# Fitting a nanobody to a four-helix bundle

A phenylalanine on a helix near the target's C-terminus was the most distinctive residue of this site, an aromatic ring flanked by glycine, leucine and threonine. The target was a four-helix bundle protein from Bacteria candidate phyla, and the binder was a nanobody.

Target sequence: MLIKDFTDILAWQKAQSLAVSVITMLGKNDDITLKYEIIKAALSVPSAIAAGFERRSQGEFKEFLYLAKAKASEVRTLLLVAKDIQEIDQSTCDDLMSQVEDVSKLTYGFIKTFIDKDKKKKTTEAVA

Starting nanobody: QVQLQESGGGLVQPGGSLRLSCTASESNVPIEPMGWYRQISGKERELVARIFMYIVSTDYSDSVKGRFTITRDNTKNTVYLQMNSLKRGDTAVYYCNADYTEDDDKYEIWGQGTQVTVSS

Folding the sequences together gives this model.
């Protein structure tokens, strides 16, 4: 399957939306100690996906997708710290955490669709 | 093992509409793409429409573009084919088709087929 642009990748679209949500929900709040760390980590997720798409091989692309997943975990960690020190409310944290989980799941699911091109697809019939 | 459950076929007059659905039984493995092929009597199966989950993309055969629309409900692991402006030439058995990945192997699975008949 041929991907024409990294903007067609659902994980990228959700990572972009996560970054926008982080900036929108947290960016004007000067009482958040970790605000810029959270924003930087959130921006790194779609950036890693886009960078991986531009690499020369499927193996390099997969490594950048795992990096994006790692950066999503960094966002999760920073959000949990911000919640535990009571700088963001539960509703905001739950919303952003849900988006992080979606990005992580979609990134991993996309990785798992990458098949060694020497392998043949196996066909199974429907079970009545 | 992934199983596909199809529904929605039937008899309709030319110009009419039908909606097919196909649900995959397993939600713990990547399933991409999903869609429909059809087999017109005496011919080989041909792609009708398919939708990707991890890539925002849809494919349609030229013969159904503008008339058929495929959508996906990820919460139900279900794809829908809205068939509008049906023609007698759309009469066929429609088979749901999906790819899934399990234990680093890729599998293809077919549904049992659903008859769509366009006749006056």
């Amino acid at each position: 399957m041929l991907i024409k642009d990294f903007t067609d990748i659902l994980a990228w679209q959700k990572a972009q939306s996560l970054a926008v949500s982080v900036i929108t929900m947290l960016g004007k709040n000067d009482d958040i100690t970790l605000k810029y760390e959270i924003i930087k980590a959130a921006l790194s997720v779609p950036s890693a996906i886009a960078a991986g798409f531009e690499r020369r091989s499927q193996g390099e692309f997969k490594e950048f997708l795992y990096l994006a997943k790692a950066k999503a975990s960094e966002v999760r960690t920073l959000l949990l710290v911000a919640k535990d020190i009571q700088e963001i409310d539960q509703s905001t944290c739950d919303d952003l955490m849900s988006q992080v989980e979606d990005v992580s799941k979609l990134t991993y699911g996309f990785i798992k669709t990458f098949i060694d091109k020497d392998k043949k697809k196996k066909t199974t019939e429907a079970v009545a | 093992q992934v199983q596909l459950q199809e529904s929605g076929g039937g008899l309709v007059q030319p110009g009419g509409s039908l909606r097919l659905s196909c649900t995959a039984s397993e939600s713990n493995v990547p399933i991409e793409p999903m869609g429909w092929y059809r087999q017109i009597s005496g011919k080989e199966r041909e792609l009708v429409a398919r939708i990707f989950m991890y890539i925002v993309s849809t494919d349609y055969s030229d013969s159904v573009k503008g008339r058929f629309t495929i959508t996906r409900d990820n919460t139900k692991n279900t794809v829908y084919l809205q068939m509008n402006s049906l023609k007698r030439g759309d009469t066929a058995v429609y088979y749901c088709n999906a790819d899934y990945t399990e234990d680093d192997d890729k599998y293809e699975i077919w549904g049992q087929g659903t008859q769509v008949t366009v006749s006056s």

Structures and effects on binding alike were computed from a model of the interface, never measured. Numbering runs sequentially along each chain, without an antibody scheme.

At the start, the binder's CDR2 loop lay against that phenylalanine, Phe110, while CDR3 followed the target's lysine-rich tail. Each design mutated the baseline, the best nanobody so far, and was compared with it.

## 1. F52A, T101V and D104N

Phe52 in CDR2 had no steady contact. In CDR3, Thr101 rested on target Lys112, while Asp104 formed a salt bridge with that lysine and a backbone hydrogen bond to target Lys119.

Predicted binding improved, and all three mutations entered the baseline. Ala52 reached target Met1, Val101 met target Thr113 and Ile115, and Asn104 kept only the backbone bond. CDR1 also gained contacts with Met1 and Thr113. Better nonpolar packing may have outweighed the lost salt bridge, though no mutation could be credited alone.

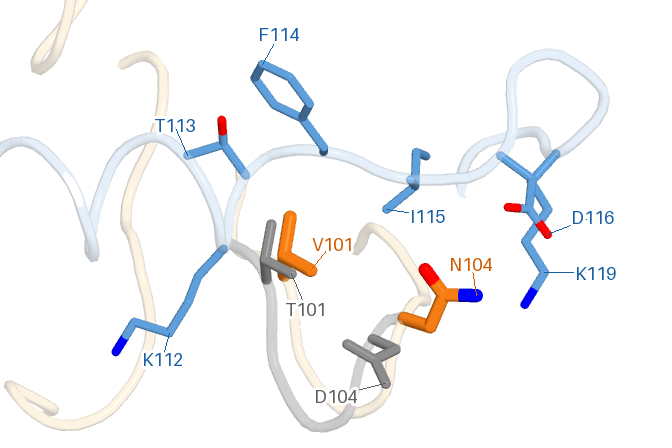
D104N and T101V near target Lys112, Thr113, Ile115 and Lys119, with old side chains gray, new ones orange and target residues blue. Dashes in these pictures mark polar contacts in a single prediction; the discussion ignores those that don't recur across predictions.

## 2. K106E

Lys106 in CDR3 lay against target Ile115 and Lys121, its backbone bonded to that of Lys122.

The design underperformed in silico. Glu106 kept those contacts, but binder Glu108 traded its salt bridge with target Lys121 for a hydrogen bond to Thr123. Extra negative charge may have unsettled an already acidic loop.

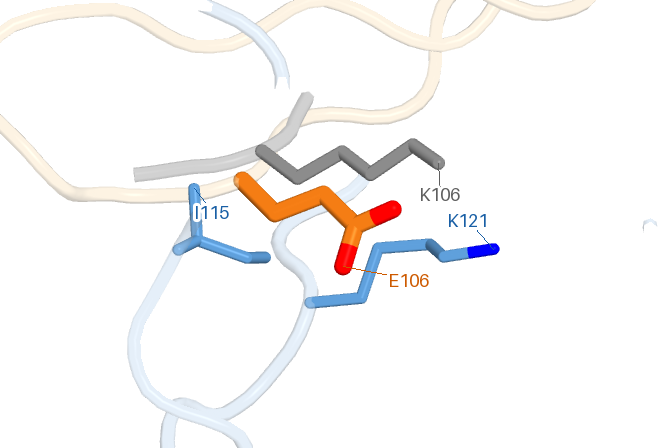
K106E beside target Ile115 and Lys121.

## 3. E32K

Glu32 in CDR1 touched target Thr113.

Reversing its charge was predicted to impair binding. Lys32 still reached Thr113, but binder Pro33 lost target Met1. A positive charge may have been unwelcome facing such a lysine-rich region.

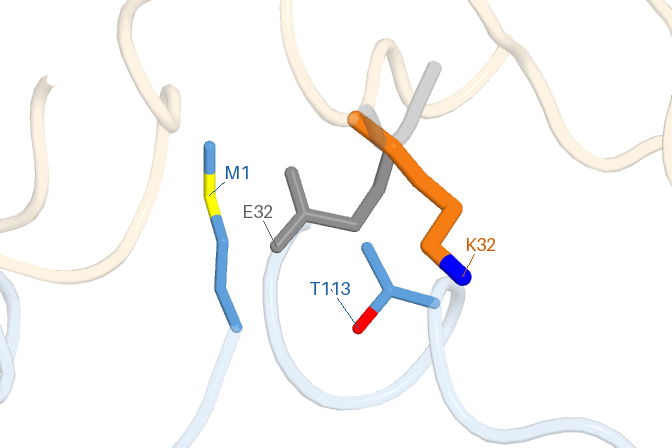
E32K with target Met1 and Thr113.

## 4. Y54S, K106W and E108W

Tyr54 in CDR2 nestled among target Leu106, Gly109, Phe110 and Thr113, with a backbone hydrogen bond to Leu10. Binder Lys106 and Glu108 held the tail, the latter through its salt bridge to target Lys121.

Predicted binding fell sharply, and the nanobody could not be placed reliably. Losing the ring and crowding the tail with tryptophans were both plausible causes.

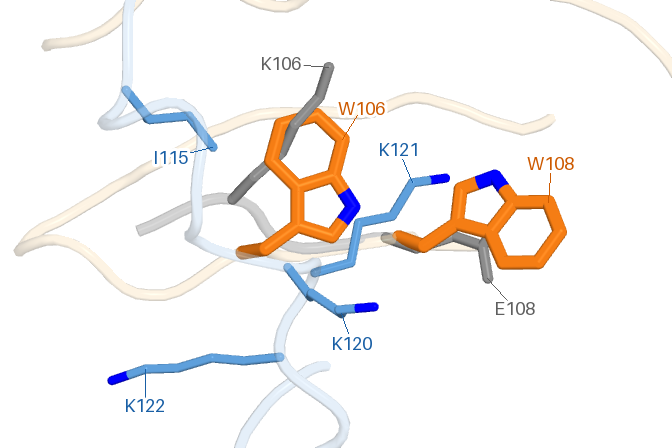
K106W and E108W, overlaid on the baseline pose, near target Ile115 and Lys120 to Lys122.

## 5. P30A, I55T and S57K

Pro30 in CDR1 contacted target Lys112 and Thr113. In CDR2, Ile55 touched target Met1, Ile3, Ile9 and Phe110, while Ser57 only grazed Met1.

This design outperformed the baseline in silico and replaced it. Ala30 kept the proline's partners, Thr55 retained only Ile3, and Lys57 stretched along target Met1, Leu2 and Ile3. The lysine's long hydrocarbon stem may have compensated for the smaller threonine, although neither was tested alone.

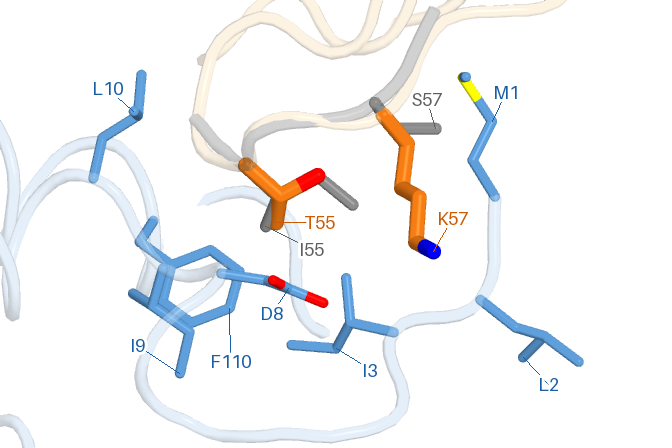
I55T and S57K near target Met1, Leu2, Ile3, Ile9 and Phe110.

## 6. I51K, Y54F and N104W

Ile51 in CDR2 brushed target Met1, Tyr54 occupied the Phe110 patch, and Asn104 now hydrogen-bonded to the backbone of target Asp116.

The combination was predicted to impair binding severely and gave no dependable pose. Phenylalanine removed only a hydroxyl, so the added charge at 51 or bulk at 104 could well have been responsible.

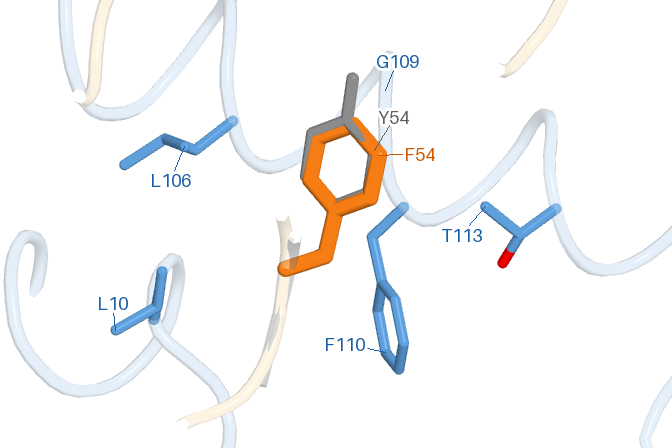
Y54F among target Leu10, Leu106, Gly109, Phe110 and Thr113.

## 7. I51M, D59S and D105Q

Ile51 and Asp59 in CDR2 made glancing contact with target Met1. Asp105 in CDR3 formed salt bridges with target Lys119 and Lys122.

Predicted binding was greatly reduced. Met51 and Ser59 remained peripheral, while Gln105 touched target Lys122 and bonded to the backbone of Lys120. Lost charge pairing was the likeliest explanation, though binder Lys57 also left target Leu2.

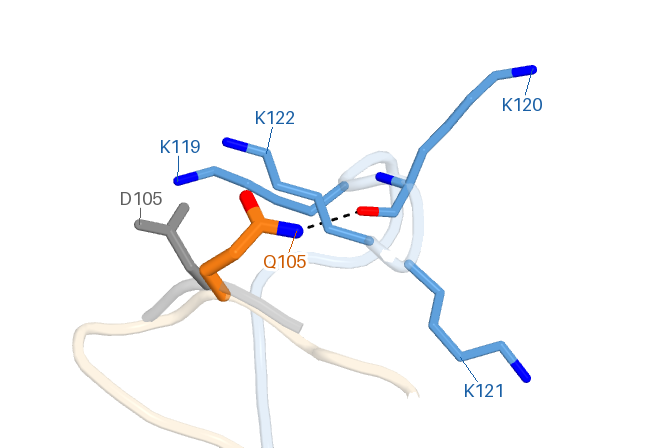
D105Q beside target Lys119 to Lys122.

## 8. R50K, Y54G and T55I

In CDR2, Arg50 skimmed target Met1, Tyr54 covered the Phe110 patch, and Thr55 rested on target Ile3.

The design underperformed badly in silico, leaving its placement uncertain. Isoleucine at 55 had been tolerated earlier and R50K was conservative, so suspicion fell on glycine, which removed the ring and could loosen the loop.

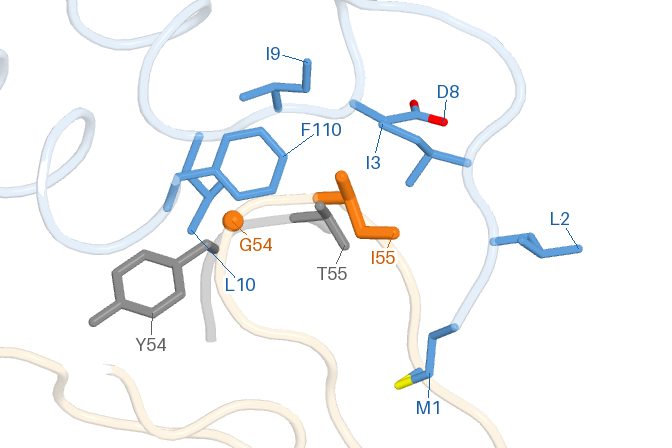
Y54G and T55I, overlaid on the baseline pose, near target Ile3, Ile9, Leu10 and Phe110.

## 9. D105E

Asp105 paired with target Lys119 and Lys122.

Predicted binding was essentially unchanged, and the baseline kept aspartate. Glu105 preserved the salt bridges and added packing against Lys119. Together with design 7, this suggested that charge mattered more than length against these flexible lysines.

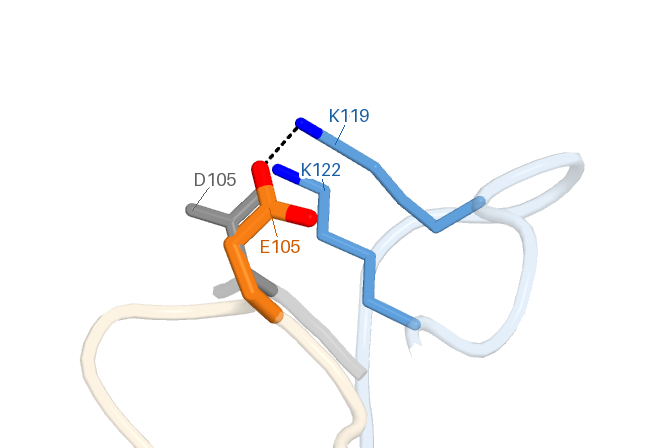
D105E with target Lys119 and Lys122.

## 10. A30T, V101W and K106E

Ala30 touched target Lys112 and Thr113, Val101 touched Thr113 and Ile115, and Lys106 ran alongside target Lys121 and Lys122.

A large drop in predicted binding followed. Thr30 shifted from Thr113 to Gly109, Trp101 from Ile115 to Lys112, and Glu106 kept its contacts. Binder Pro33 lost target Met1, and Asn104 its bond to target Asp116. The tryptophan may have displaced CDR3, but K106E had already been unfavorable alone.

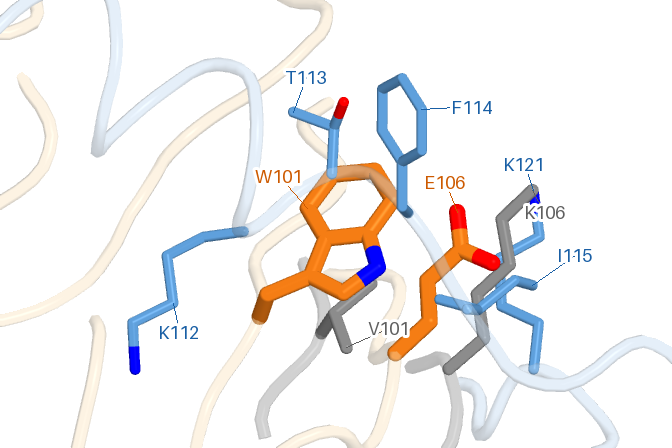
K106E and V101W near target Lys112, Thr113, Ile115 and Lys121.

## 11. N28F, Y54L and K106R

Asn28 in CDR1 lightly touched target Lys112, Tyr54 sat against target Phe110, and Lys106 lay along the tail.

These mutations were predicted to weaken binding greatly, and no reliable complex emerged. Branched leucine may have been a poor substitute for a flat ring, though its effect was not isolated.

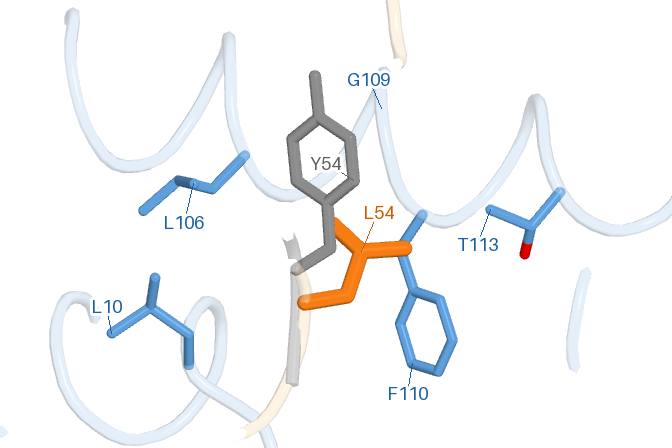
Y54L among target Leu10, Leu106, Gly109, Phe110 and Thr113.

## 12. Y54I, N104K and K106R

Tyr54 filled the Phe110 patch, Asn104 bonded to target Asp116, and Lys106 contacted target Lys121 and Lys122.

The design fell far below the baseline in silico, without a trustworthy pose. Isoleucine lacked the ring, and Lys104 brought positive charge toward the basic tail; either could have hurt.

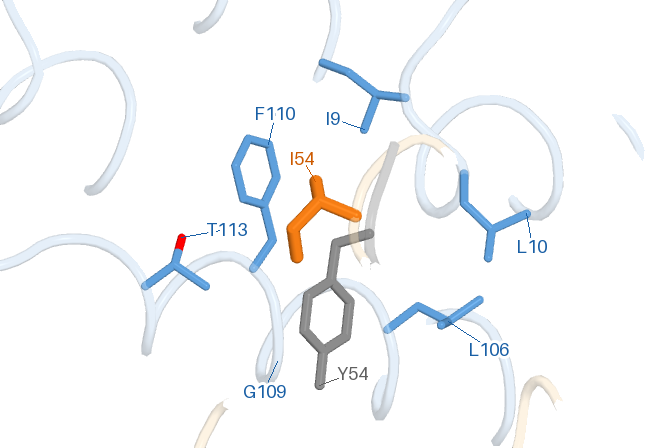
Y54I near target Ile9, Leu10, Leu106, Phe110 and Thr113.

## 13. V56T

Val56 in CDR2 leaned on target Asp8 and shared a backbone hydrogen bond with it.

Predicted binding held about level, so valine stayed. The similarly shaped Thr56 kept both interactions and added a hydrogen bond to Asp8, which perhaps only replaced bonds to water.

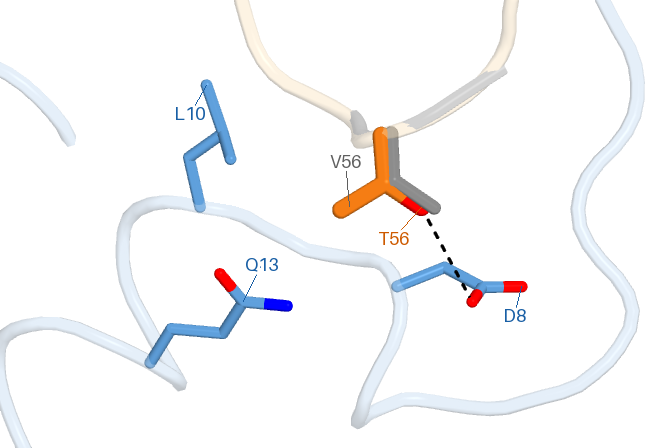
V56T near target Asp8, Leu10 and Gln13.

## 14. V29I, Y54W and Y107H

Val29 in CDR1 grazed target Lys112, Tyr54 lay in the Phe110 patch, and Tyr107 in CDR3 rested on target Lys122.

Predicted binding was reduced. Ile29 and His107 made no lasting contacts, while Trp54 kept the tyrosine's partners except Thr113. Binder Lys57 exchanged target Leu2 for a salt bridge with Asp8. A large ring therefore seemed able to hold the pose, with the cost possibly arising at any mutated position.

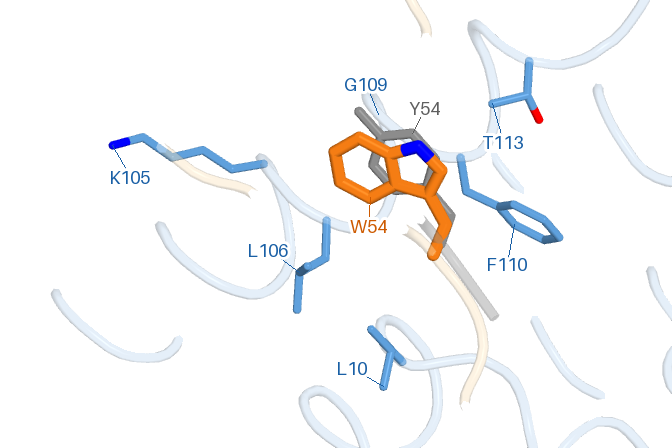
Y54W among target Leu10, Leu106, Gly109, Phe110 and Thr113.

## 15. R50N, Y54P and Y107E

Arg50 brushed target Met1, Tyr54 engaged target Phe110 and the Leu10 backbone, and Tyr107 touched target Lys122.

The design underperformed heavily in silico, and its pose was unresolved. Proline lacks both an aromatic ring and a backbone NH, so it may have disrupted packing and backbone pairing, although the other mutations could have contributed.

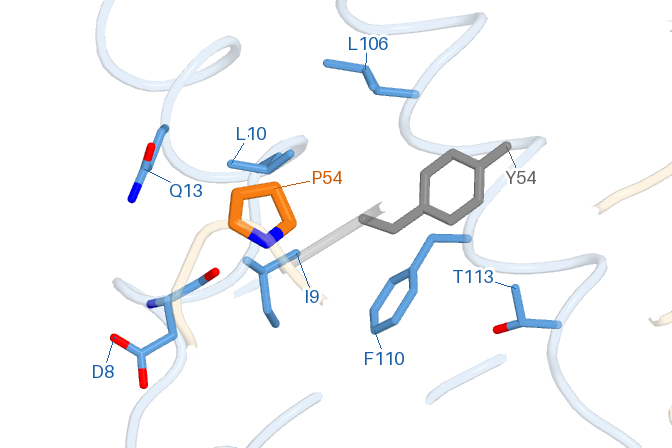
Y54P, overlaid on the baseline pose, near target Leu10, Leu106, Phe110 and Thr113.

## 16. K106E

In this baseline, Lys106 lay against target Lys121 and bonded to the backbone of Lys122.

Glutamate was again predicted to impair binding. It touched only target Ile115, while binder Lys57 swapped target Leu2 for Asp8. Since design 2 had suffered with the backbone bond intact, charge balance within CDR3 was the more consistent explanation.

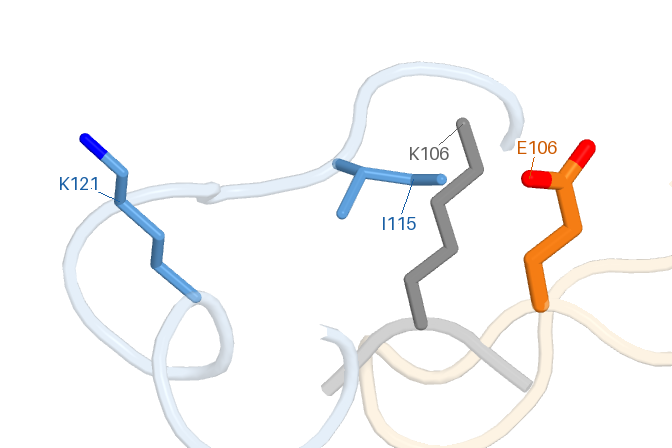
K106E with target Ile115 and Lys121.

## 17. P33I

Pro33 in CDR1 contacted target Met1.

Predicted binding improved, and isoleucine was carried forward. Ile33 still touched Met1, and binder Lys57 gained a salt bridge with target Asp8. That bridge had also appeared in weaker designs, so a snugger hydrophobic fit or a freer backbone may have mattered more.

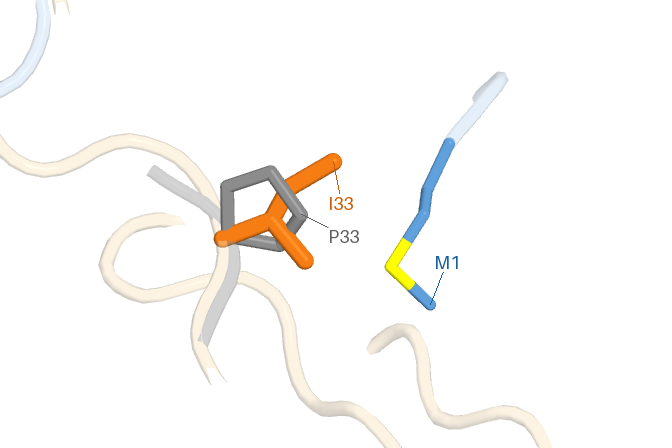
P33I beside target Met1, with the old binder overlaid on the new pose.

## What this target wants from a binder

Design 17 was the best overall, carrying P30A, P33I, F52A, I55T, S57K, T101V and D104N. It far outperformed the starting nanobody in silico, with a confidently modelled interface.

Final nanobody: QVQLQESGGGLVQPGGSLRLSCTASESNVAIEIMGWYRQISGKERELVARIAMYTVKTDYSDSVKGRFTITRDNTKNTVYLQMNSLKRGDTAVYYCNADYVEDNDKYEIWGQGTQVTVSS

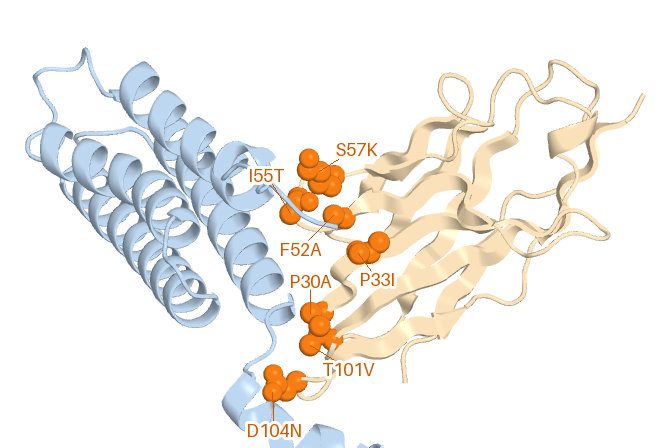
The final complex, with the target pale blue, the binder pale orange and side chains that differ from the start as orange spheres.

The predictions favored tyrosine at binder position 54, against target Leu106, Gly109, Phe110 and Thr113, with CDR2 backbone bonds to target Asp8 and Leu10. Every replacement except tryptophan accompanied an unreliable pose, though none was tested alone. Valine and threonine served about equally at 56.

Around this core, the predictions favored isoleucine at 33 against target Met1. Less certainly, since they arrived in groups, they supported lysine at 57 along the target's N-terminus, small residues at 30, 52 and 55, valine at 101 against target Thr113 and Ile115, and asparagine at 104 beside target Asp116. An acidic residue at 105 appeared to suit the tail's lysines, pairing with target Lys120 in the final model.

The predictions argued against lysine at 32, glutamate at 106 and, more tentatively, neutralizing 105 or adding tryptophans to CDR3. Even beside a basic tail, they favored negative charge only at particular positions.